The starting design was an antibody Fv modelled against a four helix bundle protein from Bythopirellula goksoeyrii, with its loops lying across neighbouring helices. A structure prediction model supplied every structure and every effect on binding; nothing was measured.

Target sequence: MFTFEKLDVWTKSIELTDVIYQVIENLPHDEMYGLSSHLYEAVVSIPTNIAVGCERVTNNDFAHFVSVAYGSLMKTISLLEVVRRRDLVSLTTFATVYALCEELARMLSDLSSSLEKRSKSIPPKISTPNTSLC

Starting design: VH: EVQLLESGGGLVQPGGSLRLSCAASGFTFSTSIMSWVRQAPGKGLEWVSAILSYGGSTYYADSVKGRFTISRDNSKNTLYLQMNSLRAEDTAVYYCARHKNVVLDALALWGRGTLVTVSS VL: QSVLTQPPSVSAAPGQKVTISCSGSSSNIGRYDVSWYQQLPGTAPKLLIYDNNKRPSGIPDRFSGSKSGTSATLGITGLQTGDEADYYCGTAGSNPFVYVFGGGTKLTVL

Backbone model:
Amino acid sequence: MFTFEKLDVWTKSIELTDVIYQVIENLPHDEMYGLSSHLYEAVVSIPTNIAVGCERVTNNDFAHFVSVAYGSLMKTISLLEVVRRRDLVSLTTFATVYALCEELARMLSDLSSSLEKRSKSIPPKISTPNTSLC
Amino acid sequence: EVQLLESGGGLVQPGGSLRLSCAASGFTFSTSIMSWVRQAPGKGLEWVSAILSYGGSTYYADSVKGRFTISRDNSKNTLYLQMNSLRAEDTAVYYCARHKNVVLDALALWGRGTLVTVSS
Amino acid sequence: QSVLTQPPSVSAAPGQKVTISCSGSSSNIGRYDVSWYQQLPGTAPKLLIYDNNKRPSGIPDRFSGSKSGTSATLGITGLQTGDEADYYCGTAGSNPFVYVFGGGTKLTVL
Repeated sequence: MFTFEKLDVWTKSIELTDVIYQVIENLPHDEMYGLSSHLYEAVVSIPTNIAVGCERVTNNDFAHFVSVAYGSLMKTISLLEVVRRRDLVSLTTFATVYALCEELARMLSDLSSSLEKRSKSIPPKISTPNTSLC
Repeated sequence: EVQLLESGGGLVQPGGSLRLSCAASGFTFSTSIMSWVRQAPGKGLEWVSAILSYGGSTYYADSVKGRFTISRDNSKNTLYLQMNSLRAEDTAVYYCARHKNVVLDALALWGRGTLVTVSS
Repeated sequence: QSVLTQPPSVSAAPGQKVTISCSGSSSNIGRYDVSWYQQLPGTAPKLLIYDNNKRPSGIPDRFSGSKSGTSATLGITGLQTGDEADYYCGTAGSNPFVYVFGGGTKLTVL
């Protein structure tokens, strides 16, 4: 079991990708190279950046990947609104995805804040790896 | 054949425990959203619990929170419901059900149900 | 007490039509899609209508659904004796991670 698999934020991001993948599968075929492609790329980027960031040596490096994941989440929300406005998703599916995205945004923000505090509060000393967060 | 098959029901005393299983076949279980729904004798349907596709997110009706635990084993295509501190009002037929999409929407596939009787 | 309110029973003659109402609130039916389930005597429920008005494969078009505001309606035309069953509406509850059913309606075909 890899360290990132123990993170609730990573697990939530995987659950979001499963919902979005089904949204993509239900899109009209003529959306395959536009809306579908952008939506898939945005949502998959969330768990992948969390996983890569979790294996970084420094909290600053990890925080960078968390920031990229957060940006990808914002892209996902924005693309979902485009899907909703074209009547390509049910009310229940839209509301569910939106709620998952809100929860993920809070988790990523909390993680980012935690990493920032740890990065700033550690005085200069002999360098030791810190893996406690992951 | 697309199928859900519940098992593990039976007679149990108040305060006892029981574990229900639901074997899934003929569809992709690992990305499905699953629920347990119960029906007391002569009564209506009551949603009990749901679990998201990866199994990290679980949700419960207020009537069972803290007593029941939903879980899944995607490698075995099996859904579980661990029922603890059972009460007489938990007596019901318990259905395993699959949501139509990867959200808590329409319950498109239902098992045959398994009877749980909580009685002295 | 059910979150979604249905009449306890309805009846009509073979060949006629009937409607079954489901009354909720802005926190459930007003926000989420409604489904309908048929439960024939001694059997598990079966999905009849999803996404307010859509039929799964194999459900005849004499079954229809609609939603307006905080209420949903199941319509059944050309009633047959085999339609005698309990009917339930269902939707997401106060949030999208909770599901709720109506109290059920017994349809009798006379």

Numbering is sequential along each chain. H: and L: mark the antibody's heavy and light chains, and unprefixed residues belong to the target.

CDR-H2 lay along the helix running from Trp10 to Asp18, while CDR-H3 reached from Asp18, Val19 and Gln22 across to Thr93 and Thr96. The light chain covered the loop at Ser90 and the following helix as far as Leu100. Each candidate was built from the best design so far, the incumbent, and compared with it.

With H:serine 53 to arginine and H:serine 57 to glutamate, the complex was predicted to form far less readily. These CDR-H2 serines had hydrogen bonded to Asp18 and to Lys12 and Glu15, respectively. The candidate had no reliable placement, so crowding by arginine or repulsion between glutamate and Glu15 remained conjecture.

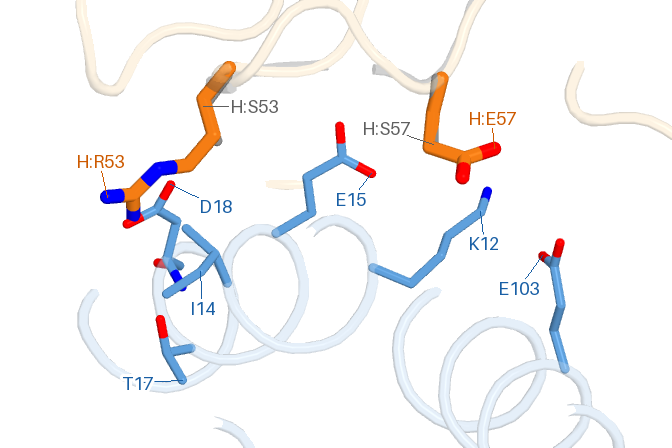
H:Arg53 and H:Glu57 laid onto the incumbent's pose near Lys12, Glu15 and Asp18, with old side chains gray, new ones orange and target residues blue. Here and below, any dashes link polar atoms that lie close in one sampled model; the text goes by what most predictions agree on, which may be fewer bonds.

When H:threonine 31 to alanine and H:leucine 52 to isoleucine were applied, modelled binding weakened sharply. The antibody shifted: position 52 moved from Glu15 to Asp18, H:Ser53 exchanged Asp18 for Gln22, and position 31 in CDR-H1 grazed Gln22 instead of Asp18. Isoleucine branches close to the backbone and may have disturbed CDR-H2, but neither mutation was tested alone.

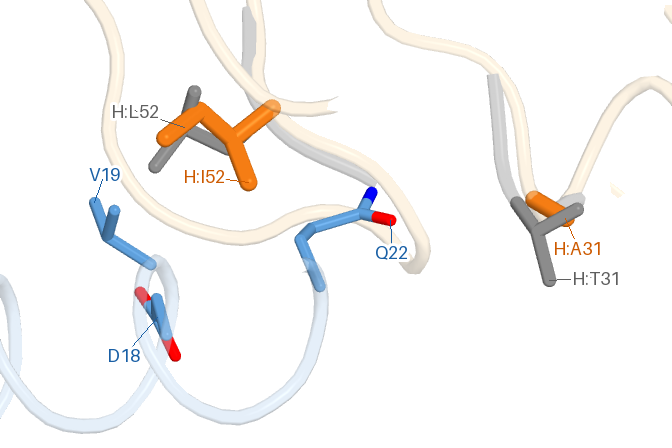
H:Thr31 to alanine and H:Leu52 to isoleucine near Asp18, Val19 and Gln22, with the old binder laid onto the new pose.

The next change, H:leucine 52 to lysine with L:tyrosine 32 to methionine, left the predicted hold neither tighter nor looser. Lysine found no lasting partner, and the H:Ser53 bond to Asp18 disappeared. In CDR-L1, flexible methionine kept the contact with Ala95 and added Thr92, perhaps compensating.

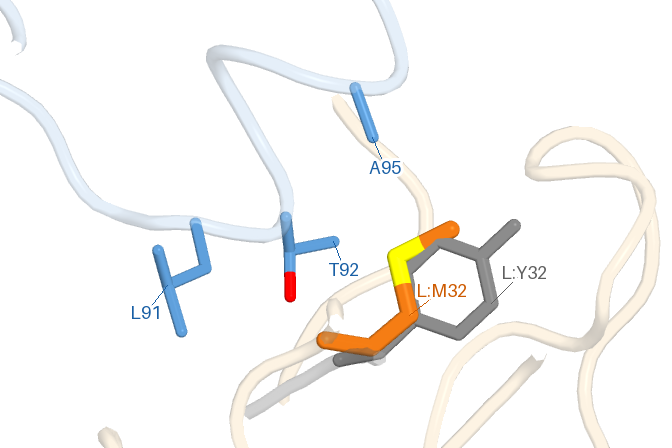
L:Tyr32 to methionine beside Leu91, Thr92 and Ala95.

For H:leucine 52 to arginine with H:tyrosine 59 to tryptophan, computed binding was essentially unaffected. Arginine formed a salt bridge with Glu15, but position 59 lost its hydrogen bond to Lys12, and H:Ser53 lost its bond to Asp18. The gain and losses may have cancelled.

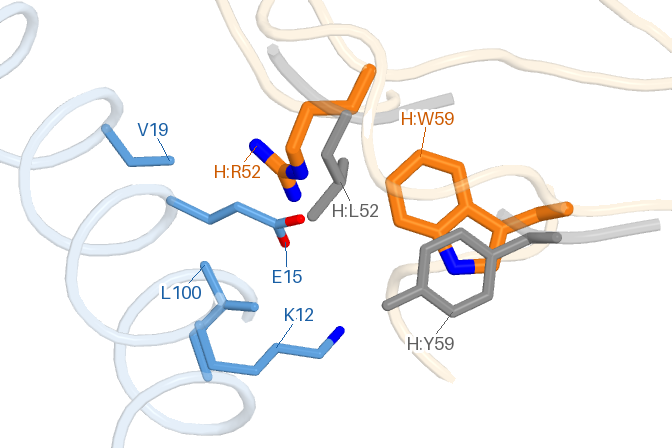
H:Leu52 to arginine and H:Tyr59 to tryptophan near Lys12 and Glu15.

The candidate carrying L:tyrosine 32 to phenylalanine and L:proline 96 to isoleucine was predicted to bind far more weakly than the incumbent. Both positions still touched Ala95, and isoleucine also kept Thr96, although neighbouring L:Phe97 lost it. These small differences did not explain the drop; proline may have been holding CDR-L3 in shape.

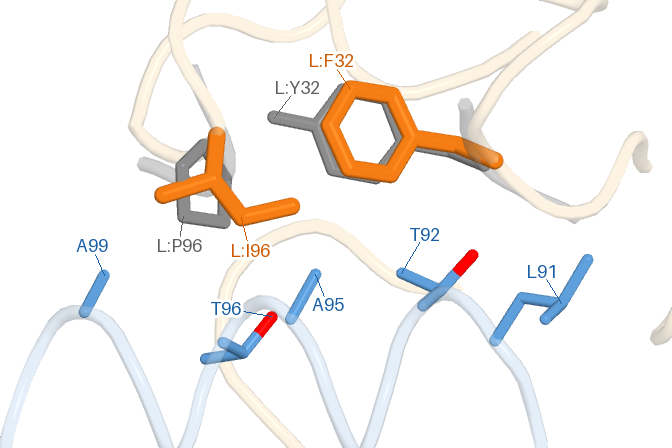
L:Tyr32 to phenylalanine and L:Pro96 to isoleucine near Ala95 and Thr96.

After H:tyrosine 54 to lysine and L:aspartate 33 to glutamine, the complex was expected to form less readily. Lysine kept the packing on Thr11, Ile14 and Glu15 but lost Trp10. Aspartate had hydrogen bonded to Ser90, Thr92 and the backbone of Leu91 and Thr92. With longer, neutral glutamine, only a bond from its own backbone to Thr92 survived, a plausible but unisolated cause.

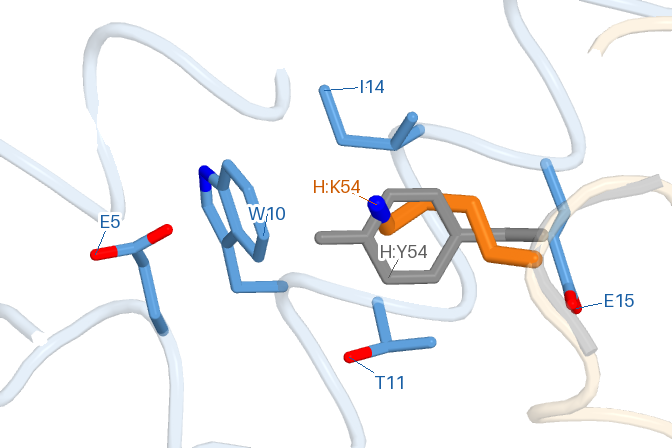
H:Tyr54 to lysine near Trp10, Thr11, Ile14 and Glu15.

When H:tyrosine 54 to valine was applied alone, predicted binding persisted about unchanged. Valine also lost Trp10 while retaining Thr11, Ile14 and Glu15, and the H:Gly55 backbone gained a hydrogen bond to Glu15. An aromatic ring appeared dispensable here.

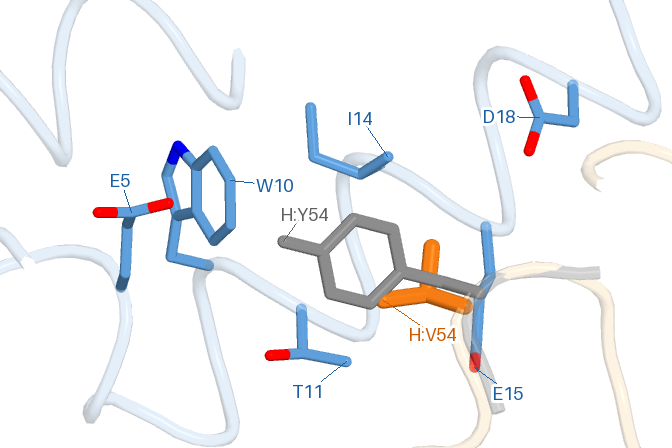
H:Tyr54 to valine near Trp10, Thr11, Ile14 and Glu15.

Changing H:serine 57 to phenylalanine loosened the modelled hold. The ring packed on Lys12, Glu15, Leu100 and Glu103, spanning both helices, but could not replace the hydroxyl's hydrogen bonds to Lys12 and Glu15. In this setting, the wider packing apparently did not repay that loss.

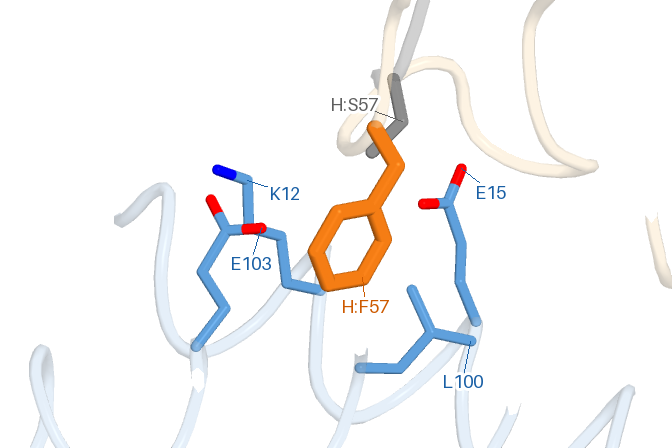
H:Ser57 to phenylalanine among Lys12, Glu15, Leu100 and Glu103.

With H:valine 102 to serine and L:arginine 31 to valine, computed binding suffered. The CDR-H3 valine had packed on Asp18, Val19 and Gln22. In a shifted pose, serine sat farther along the helix, touching Gln22 and Val23 and hydrogen bonding to Asn26, while L:Val31 remained peripheral. Losing nonpolar contact with Val19 may have let the antibody slide.

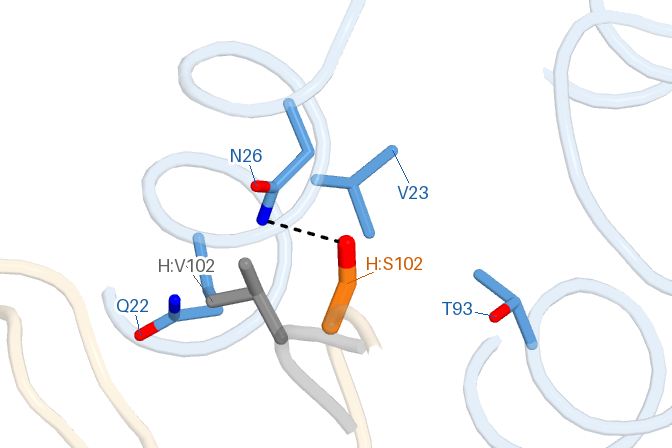
H:Val102 to serine near Gln22, Val23 and Asn26, with the old binder laid onto the new pose.

The H:serine 57 to leucine and L:aspartate 33 to arginine candidate was predicted to bind far more weakly. The model could not place it with confidence. Leucine removed the hydroxyl serving Lys12 and Glu15, while arginine put a long positive side chain where a short acid had met the Ser90 loop. Either could have contributed.

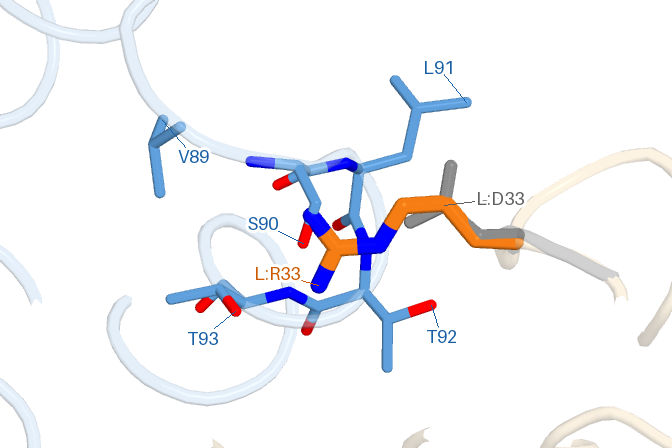
L:Asp33 to arginine laid onto the incumbent's pose near Ser90, Leu91 and Thr92.

Given H:threonine 31 to isoleucine and H:glycine 55 to alanine, the complex was expected to form less readily. Both original residues had only brushed the target, yet the pose moved, alanine lost touch with Glu15, and H:Ser53 lost its bond to Asp18. Glycine permits backbone angles that alanine disfavors, so CDR-H2 may have been strained.

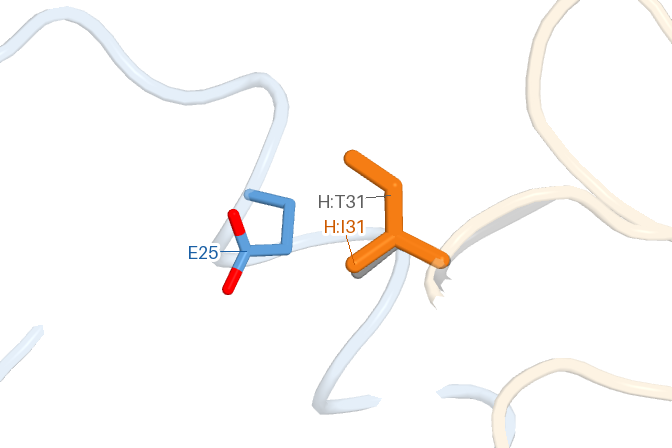
H:Thr31 to isoleucine near Glu25, with the old binder laid onto the new pose.

When H:tyrosine 54 to leucine was applied, predicted binding strengthened, and this candidate became the incumbent. Leucine gave up Trp10 but packed on Thr11, Ile14 and Glu15. Its backbone and that of H:Gly55 gained hydrogen bonds to Glu15, although H:Ser57 lost its bond to Lys12. Leucine, longer than valine and less bulky than tyrosine, may have fitted this patch better than either.

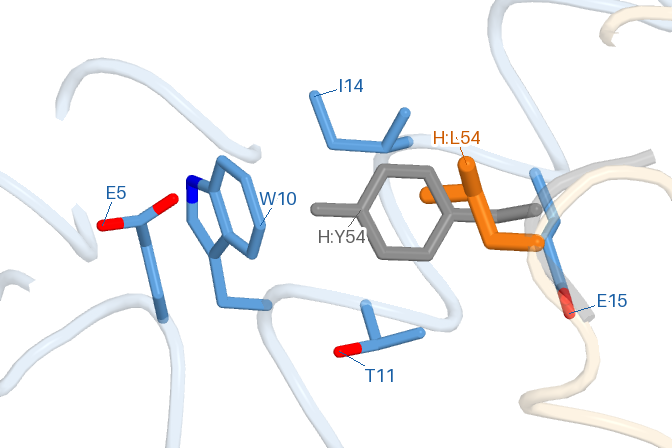
H:Tyr54 to leucine near Trp10, Thr11, Ile14 and Glu15.

Changing L:arginine 31 to histidine made the modelled hold neither tighter nor looser, and the mutation was not kept. Both residues only skimmed Leu91, consistent with a tolerant position at the rim.

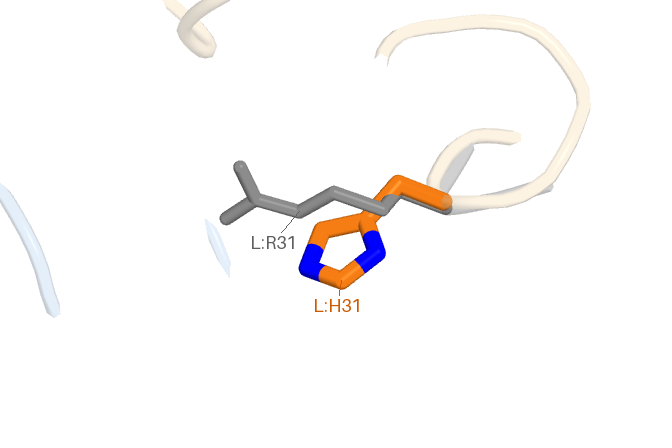
L:Arg31 to histidine, with no target residue near enough to be drawn.

With H:serine 57 to phenylalanine and H:asparagine 101 to phenylalanine, computed binding improved, and both were carried forward. H:Phe57 again spanned Lys12, Glu15, Leu100 and Glu103, and H:Leu52 reached Leu100. In CDR-H3, position 101 moved from Gln22 to Asn26, and H:Val102 left Asp18 and Gln22.

The same mutation at position 57 had earlier lowered predicted binding. With H:Leu54 present, however, the serine had already lost its Lys12 bond, so replacing it may have cost less. Alternatively, H:Phe101 may have supplied the benefit. The comparison could not separate these explanations.

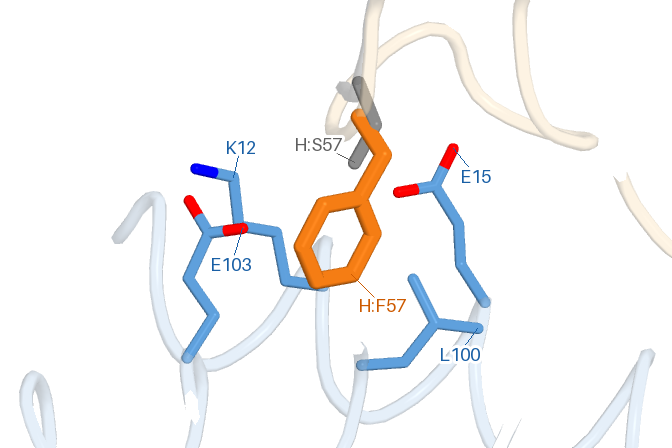
H:Ser57 to phenylalanine among Lys12, Glu15, Leu100 and Glu103.

The H:serine 53 to asparagine candidate was predicted to bind far more weakly than the incumbent. Asparagine kept the hydrogen bonds to Asp18 and, through its backbone, Glu15, but no longer packed on Asp18; L:Phe97 also lost Leu100. Together with the earlier arginine candidate, this suggested little room for anything larger than serine.

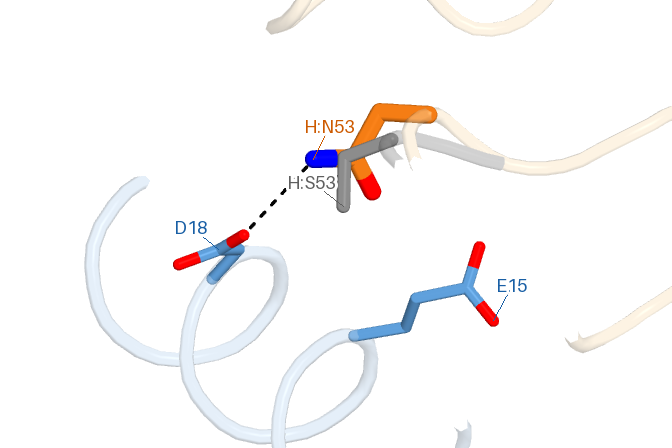
H:Ser53 to asparagine beside Glu15 and Asp18.

After H:isoleucine 33 to phenylalanine and L:arginine 31 to proline, the complex was expected to form more readily, and both mutations were kept. Isoleucine in CDR-H1 had hardly reached Val19, whereas the larger ring packed on Asp18 and Val19. Proline still only grazed Leu91, and L:Phe97 exchanged Leu100 for Thr96. Filling space was the more visible explanation, but proline could also have stiffened CDR-L1.

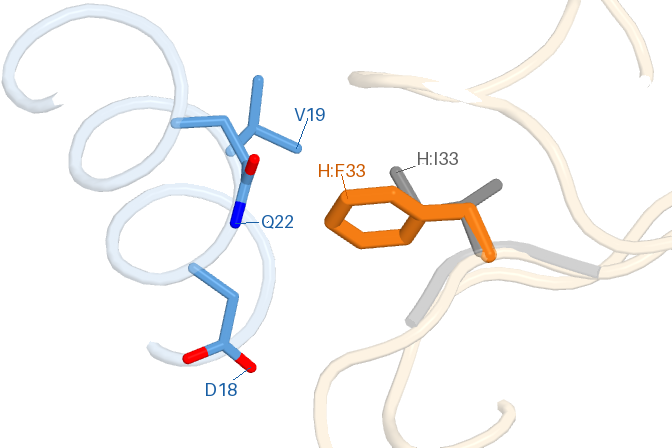
H:Ile33 to phenylalanine beside Asp18, Val19 and Gln22.

That candidate was the best overall, carrying H:Phe33, H:Leu54, H:Phe57, H:Phe101 and L:Pro31. Its interface was modelled with confidence, and its predicted binding was far better than the starting design's.

Final design: VH: EVQLLESGGGLVQPGGSLRLSCAASGFTFSTSFMSWVRQAPGKGLEWVSAILSLGGFTYYADSVKGRFTISRDNSKNTLYLQMNSLRAEDTAVYYCARHKFVVLDALALWGRGTLVTVSS VL: QSVLTQPPSVSAAPGQKVTISCSGSSSNIGPYDVSWYQQLPGTAPKLLIYDNNKRPSGIPDRFSGSKSGTSATLGITGLQTGDEADYYCGTAGSNPFVYVFGGGTKLTVL

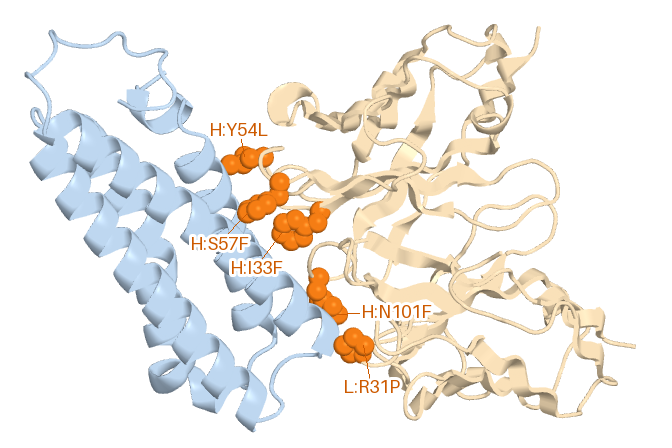
The final complex, with the target pale blue, the binder pale orange and side chains that differ from the start shown as orange spheres.

For this target, the predictions favored a CDR-H2 backbone wrapped around Glu15, with small H:Ser53 bonding to Asp18, glycine retained at H:55, and medium-sized, nonpolar H:Leu54 against Thr11 and Ile14. Nonpolar packing surrounded that core: H:Phe33 and H:Val102 on Val19, H:Leu52 and H:Phe57 reaching Leu100, H:Phe101 on Asn26, and L:Phe97 on Thr96 and Ala99. The introduced phenylalanines were favored only within paired mutations. At the Ser90 loop, the preferred designs kept the short, acidic L:Asp33.

The predictions argued most directly against enlarging H:Ser53 or installing H:Phe57 alone in the starting design. Paired mutations also counselled against replacing L:Asp33, L:Pro96 or H:Gly55, or making H:Val102 polar. Every candidate that visibly shifted the antibody's pose was predicted to bind worse.